# Fitting a helical minibinder to an aromatic surface

The surface this binder covers is rich in aromatic side chains, supplied by helices, a strand and several loops, and it includes a few charged groups. It belongs to a PD(D/E)XK endonuclease domain-containing protein from Gammaproteobacteria.

Target sequence, possibly one domain of the protein: MTKAKSQFVGAAGQYYVCYELARRGIHASLTVGNAPAVDIVAAKADGSRSLSIQVKTSRGAYRRQRYGREGCEWDVGAGAIGKHSPTLWYALVDLQKRSGQPPRVFIVPSFWVSEFVLPSFSRKVFFLPATAWELTEARWDRLVACLDGEPESDDFATHWPADRLVRWGVSNA

Starting binder, a three-helix design of 63 residues: MTELEFFRDIAEHAMEILRNHPDSPEFRLYVALNIWILAYLLKKDPSPEKERLLEEVIELYDR

Co-folded model of the target and the binder:
């Protein structure tokens, strides 16, 4: 895929996420440049709270069977590893280009992406099993709750000692 | 499928992977994600059976 075609894929995902936020009354601003490395800053209309969204878009994320289970996967890049925050979220977009069906969007906490990327491959891929779809697909309500002052805690890291995270192959730096 | 059946399905899937691929870093990282999903589900709706299932997965993972 050419660089120009990849640029349009990414833009389509970003615009679609902005569309979904706007119809829910959430201000969304696309960021520019390489720093900070987030695509969207989302805020309540009164500006009282905001959060950051990193958008990752695939023309076709669906995989019939990986690790013995269907799911979706995205190239999230090495920059995602070890970088998370309660106010940083991923919107993982499957454009479903081949079937022509509407995009699917999965709202995923940054901790999942930052800590569970497959580091052994040249491409840094996050695989979301279908068993996680109900927790994540079209869960715009999770972003709304975060903006309403009920951010989801990443306190799961505090329930799991750092040595256990290292044993799982998850970066603790 | 009940919430417990769903939780058990994820746990059994993770344990099957560990039995079949005990030394693969790739499969072990995927299992770690499933352990995190199970921990998330447990926190949102705690029960003793979910705690027992999650502990079984973790014990197998640590062997």
């Amino acid at each position: 895929m050419t660089k120009a075609k990849s640029q349009f894929v990414g833009a389509a995902g970003q615009y679609y996420v902005c569309y979904e936020l706007a119809r829910r009354g959430i201000h969304a601003s696309l960021t520019v440049g390489n720093a900070p490395a987030v695509d969207i800053v989302a805020a309540k209309a009164d500006g009282s709270r905001s959060l950051s969204i990193q958008v990752k878009t695939s023309r076709g994320a669906y995989r019939r069977q990986r690790y013995g289970r269907e799911g979706c996967e995205w190239d999230v890049g090495a920059g995602a590893i070890g970088k998370h925050s309660p106010t940083l979220w991923y919107a993982l977009v499957d454009l479903q280009k081949r079937s022509g069906q509407p995009p699917r969007v999965f709202i995923v906490p940054s901790f999942w992406v930052s800590e569970f990327v497959l580091p052994s491959f040249s491409r840094k891929v996050f695989f979301l099993p279908a068993t996680a779809w109900e927790l994540t697909e079209a869960r715009w309500d999770r972003l709304v709750a975060c903006l309403d002052g009920e951010p989801e805690s990443d306190d799961f890291a505090t329930h799991w000692p750092a040595d256990r995270l290292v044993r799982w192959g998850v970066s603790n730096a | 499928m009940t919430e417990l059946e769903f939780f058990r399905d994820i746990a059994e899937h993770a344990m099957e992977i560990l039995r079949n691929h005990p030394d693969s870093p790739e499969f072990r990282l995927y299992v770690a994600l499933n352990i995190w999903i199970l921990a998330y589900l447990l926190k949102k709706d705690p029960s003793p059976e979910k705690e027992r299932l999650l502990e079984e997965v973790i014990e197998l993972y640590d062997r």

The binder's second helix makes most of the contacts, meeting target residues such as Y67, W112, F116 and F156. Its first helix lies against target R69 and T131, and its third reaches target W168.

All structures and binding outcomes here are computed predictions, and none comes from an experiment. Each trial makes one edit to the template, meaning the best design so far, and is compared with it.

## The aromatic patch and its border

Trial 1, W36K in helix 2, ranks far lower than the template. The tryptophan nestles among target F111, W112, F116, F156 and W168, whereas the lysine variant cannot be placed reliably on the target. A thin, charged chain probably cannot replace a broad ring in such nonpolar surroundings.

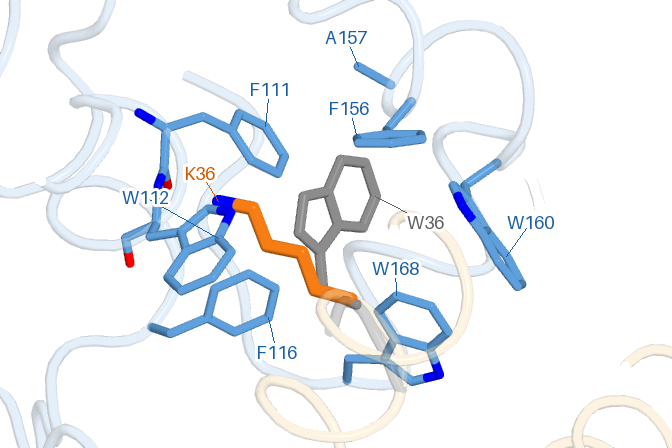
W36K laid onto the earlier pose, with the old side chain gray, the new one orange, and target F111, W112, F116, F156 and W168 among the blue residues. Dashes in these pictures mark polar contacts in a single prediction; the description keeps to bonds found in a majority of the models.

Trial 2 makes F6Y in helix 1 and is predicted to be harmless, ranking about level. The phenylalanine rests on target T131, while the tyrosine only grazes target E134, and binder Y40 loses its hydrogen bond to target R142. The added hydroxyl seems to offer no net gain, and the template keeps F6.

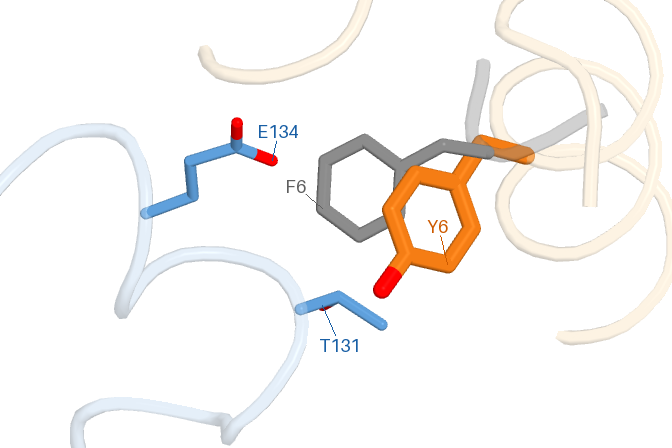
F6Y beside target T131 and E134.

A32P, the edit in trial 3, is predicted to be very harmful. Alanine touches target F116 from helix 2, but with proline the binder's placement becomes uncertain. Proline lacks the backbone NH that helical hydrogen bonding requires, so it likely distorts the main contact helix.

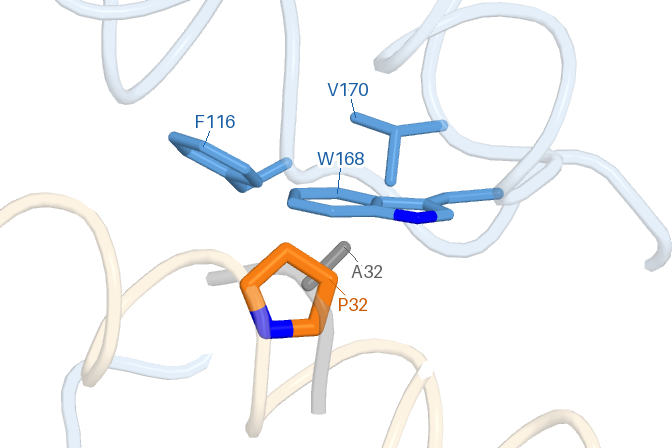
A32P with target F116, W168 and V170.

With L33F, also in helix 2, trial 4 ranks higher. Leucine meets target F116 and F126; phenylalanine keeps both and extends to W112 and P129. The larger ring appears to fill this aromatic site more completely, enough to outweigh the contacts lost by binder A32, I37 and L54 with target F116, W112 and W160, respectively. L33F is carried forward in the new template.

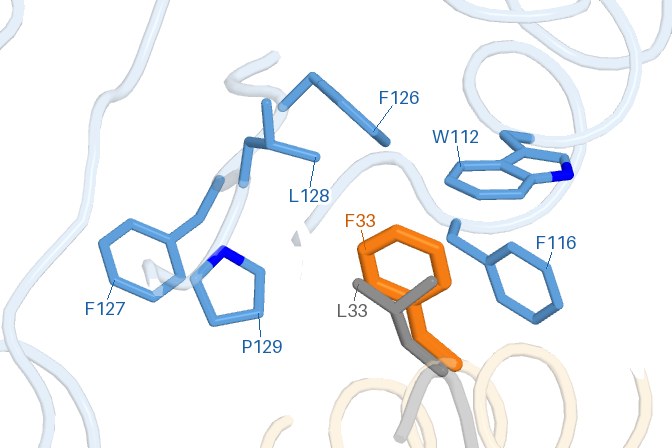
L33F among target W112, F116, F126 and P129.

## The loops around target Y67 and L118

Trial 5 puts H13L into helix 1, and the design ranks far lower. In the template, histidine hydrogen-bonds to the backbone of target Y67 and lies against G68 and R69. No dependable complex emerges with leucine, plausibly because a hydrocarbon side chain gives that polar backbone no partner.

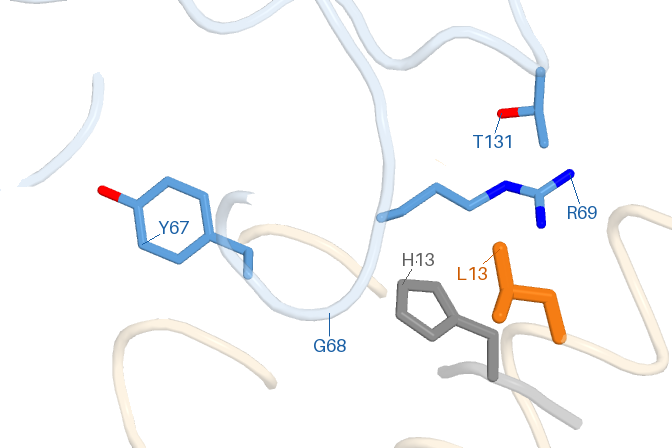
H13L near target Y67, G68, R69 and T131.

Trial 6, Y30K in helix 2, is predicted to be very harmful. The tyrosine spans target Y67, F127 and P129, linking a loop to the strand, and the lysine variant has no well-defined position. The likely cost is losing a flat ring while bringing a charge against largely nonpolar neighbours.

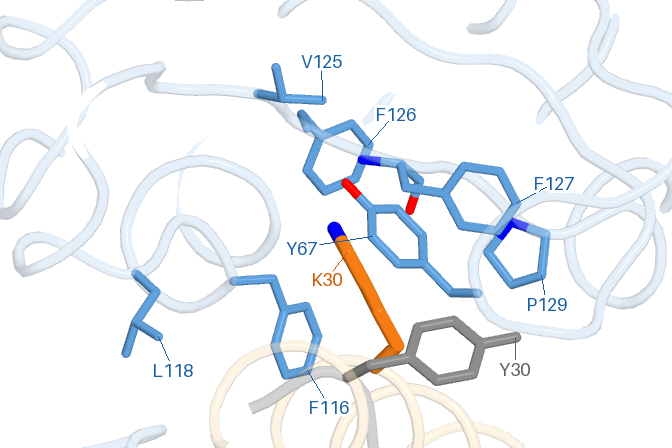
Y30K with target Y67, F127 and P129.

One residue earlier, L29F ranks far lower in trial 7. Leucine fits against target F116, V117 and L118, but phenylalanine leaves the arrangement of the two proteins in doubt. Both side chains are hydrophobic, which points to size or shape: a rigid ring may be too much for this site.

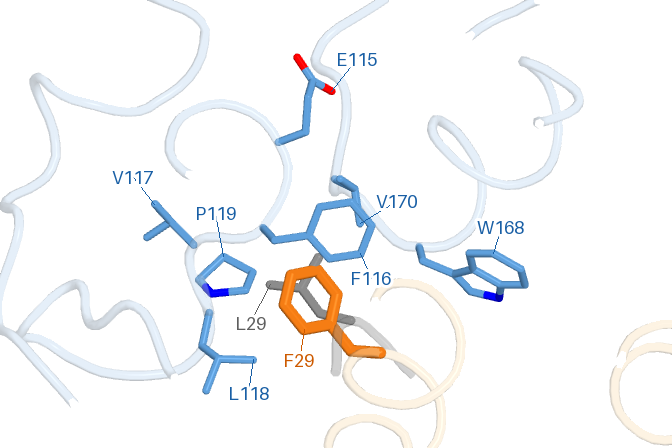
L29F beside target F116, V117, L118 and P119.

## The ends of the binder's second helix

In trial 8, L42T is predicted to be very harmful. This leucine, late in helix 2, has no steady contact with the target, yet the threonine variant cannot be positioned with confidence. The contacts do not explain this. Threonine is more polar and less suited to helices, so it may weaken the binder's own fold.

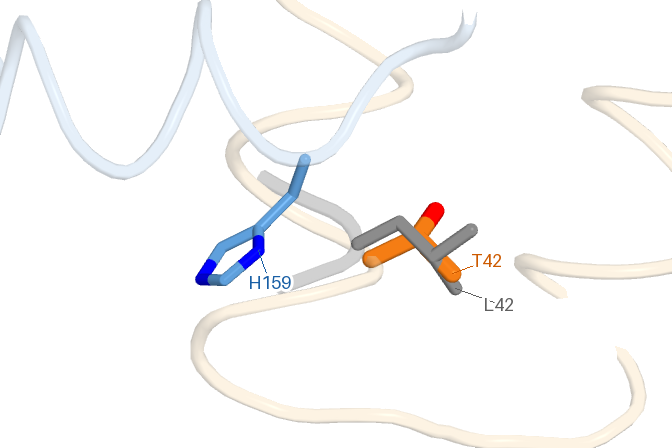
L42T with target H159.

Trial 9 makes E26V near the start of that helix and ranks far lower. Glutamate forms a salt bridge with target R66, and both touches and hydrogen-bonds to Y67. Valine makes no lasting contact, the binder shifts, and binder L29 comes away from target F116. The polar links probably help hold the helix in register.

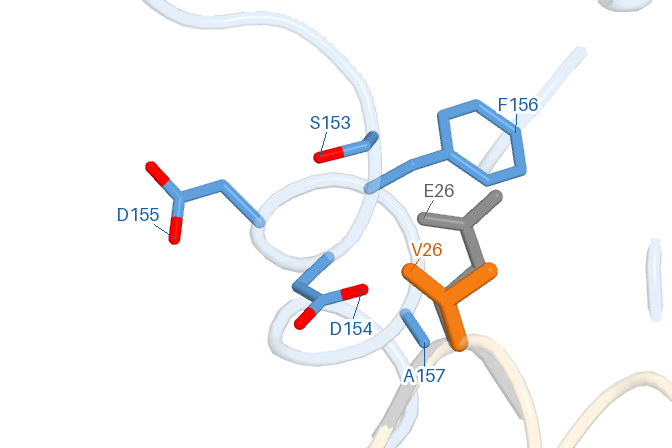
E26V, with the old binder laid onto the new pose and target S153 through A157 drawn.

K43Y, toward the far end of helix 2, is predicted to be very harmful in trial 10. The template's lysine lies against target H159, while the tyrosine variant yields no trustworthy placement. Either the added bulk or the lost positive charge could be responsible.

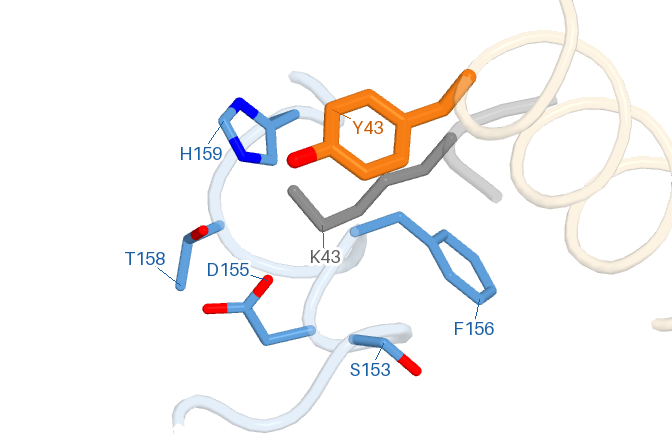
K43Y near target D155, F156 and H159.

## From target H159 to W168

Trial 11, Y61W in helix 3, ranks lower. Tyrosine leans on target W168 and hydrogen-bonds to it; tryptophan keeps the contact without the bond. Meanwhile binder W36 loses target W112 and picks up A157 and L165. The missing bond and the altered seating of W36 may both contribute.

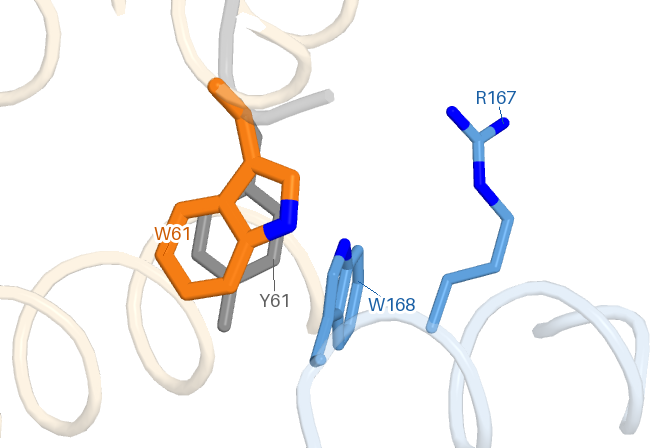
Y61W beside target R167 and W168.

Trial 12 returns to helix 2 with K43A, which ranks far lower. Alanine still touches target H159, but binder E26 loses its polar links to target R66 and Y67, and binder F33 loses target F126. New contacts from binder L29 to target F121 and binder W36 to target L165 do not compensate. Since small and large replacements both fare badly, charge is a likelier explanation than size. Lysine pairs with target D155 in the starting design, although that salt bridge is absent in this template.

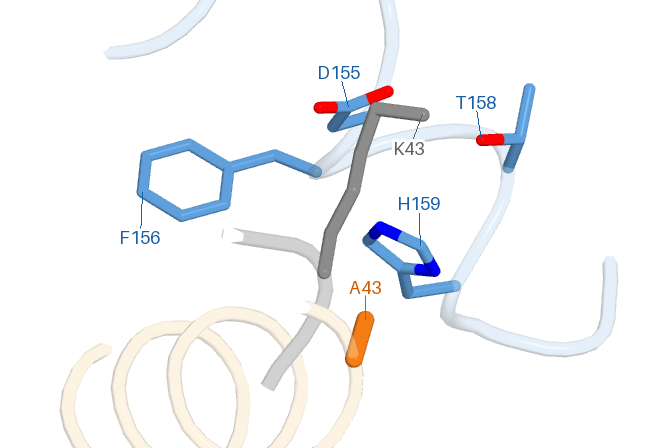
K43A with target D155, F156, T158 and H159.

## The target's Y67 loop and the surface around F116

H13Q, in trial 13, is predicted to be very harmful. Histidine holds helix 1 against target Y67, G68 and R69, and with glutamine the complex is poorly defined. Glutamine can form hydrogen bonds too, so polarity alone seems insufficient here.

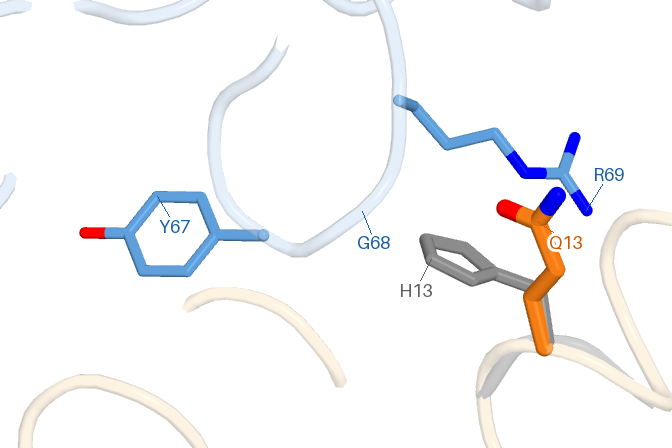
H13Q laid onto the earlier pose, beside target Y67, G68 and R69.

Trial 14 tests A32Q in helix 2 and ranks lower. Alanine in this template touches target W168, as does glutamine, and binder I58 gains a contact with the same residue. These contacts do not account for the drop. A longer, polar chain may be awkward on this aromatic surface, though less disruptive than proline.

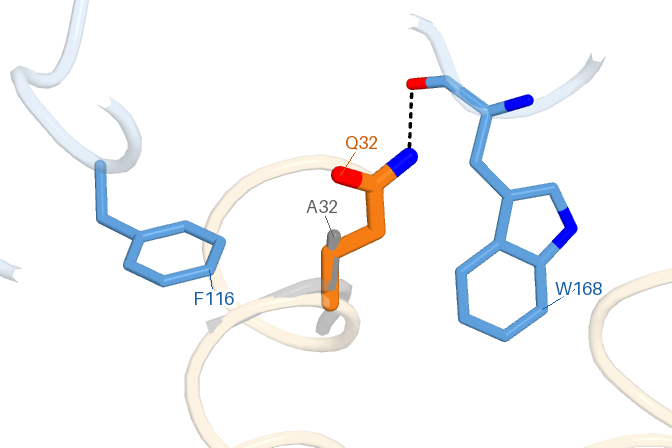
A32Q with target F116 and W168.

With H13K, trial 15 ranks far lower. Histidine's fit to target Y67, G68 and R69 again gives way to an uncertain placement, and lysine may also be repelled by R69. Nonpolar, neutral polar and charged replacements all fare poorly, suggesting that this loop suits histidine's combination of a compact ring and a directed hydrogen bond.

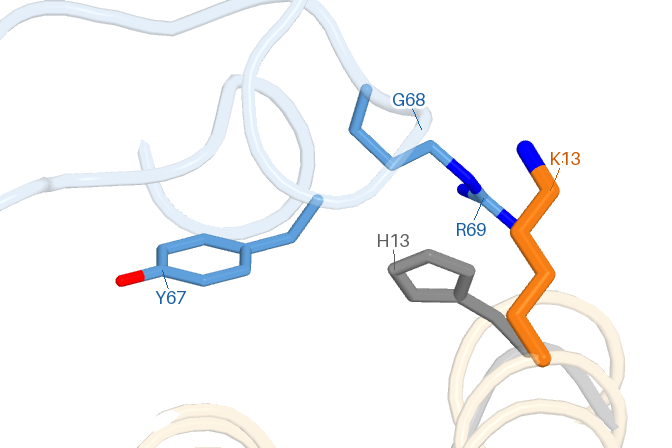
H13K laid onto the earlier pose, with target Y67, G68 and R69.

Trial 16, L29I in helix 2, is predicted to be helpful. Isoleucine keeps target F116 and L118 and trades V117 for P119, while binder A32 regains target F116. Leucine and isoleucine are the same size but branch at different carbons. Together with the phenylalanine result, this suggests a site that rewards shape over bulk. L29I joins L33F in the template.

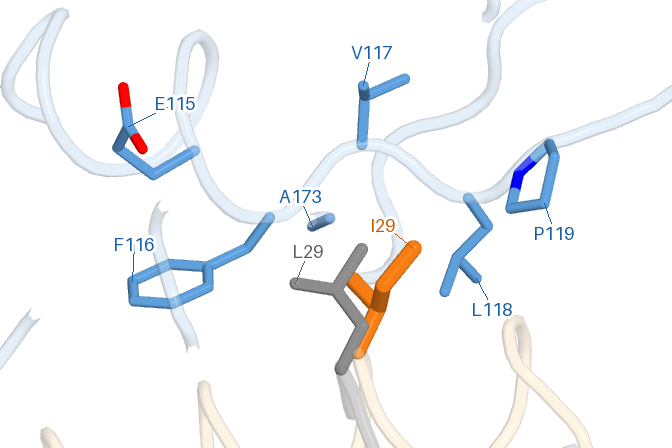
L29I beside target F116, V117, L118 and P119.

In trial 17, A14V in helix 1 ranks lower. Neither side chain keeps a contact with the target, but neighbouring binder H13 loses target G68, and binder A32 loses target F116. The effect is presumably indirect, with the branched valine nudging the binder's helices out of position.

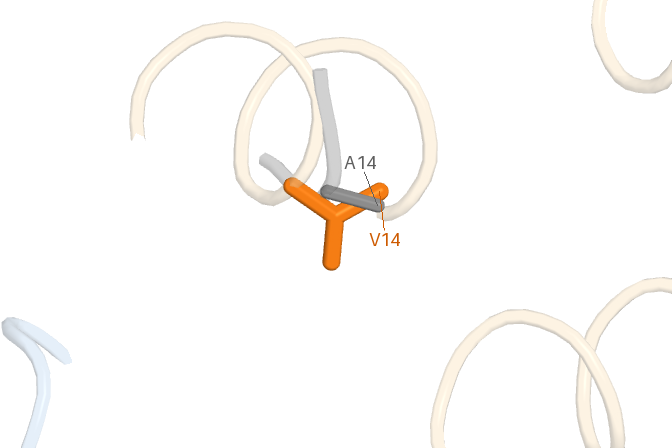
A14V, with no target residue close enough to be drawn.

## The whole interface

The best design carries L33F and L29I. It ranks far higher than the start, and its interface is predicted with confidence.

Final sequence: MTELEFFRDIAEHAMEILRNHPDSPEFRIYVAFNIWILAYLLKKDPSPEKERLLEEVIELYDR

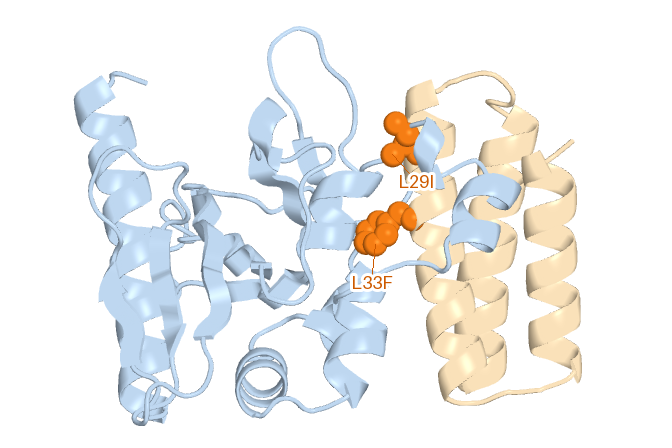
The final complex, with the target pale blue, the binder pale orange, and binder I29 and F33 as orange spheres.

The predictions favor a hydrophobic face on binder helix 2, with each side chain matched to its site. Aromatic rings suit positions 30, 33 and 36: Y30 across target Y67 and P129, F33 among target W112, F116 and F126, and W36 in the cluster around target F111 and F156. Position 29 does best with the aliphatic isoleucine, and position 32 with a small alanine.

Around that face, they favor specific polar residues on the binder: H13 at the backbone of target Y67, E26 hydrogen-bonded to Y67, and a positive K43, which pairs with target D155 in the final model. Tyrosine is preferred to tryptophan at binder position 61, while position 6 accepts either phenylalanine or tyrosine.

The changes predicted to weaken binding are lysine in place of the central aromatics, a phenyl ring at 29, proline or glutamine at 32, and replacement of those polar anchors. Binder A14 and L42 are also best kept, since even residues without steady target contacts appear to support the ones that have them.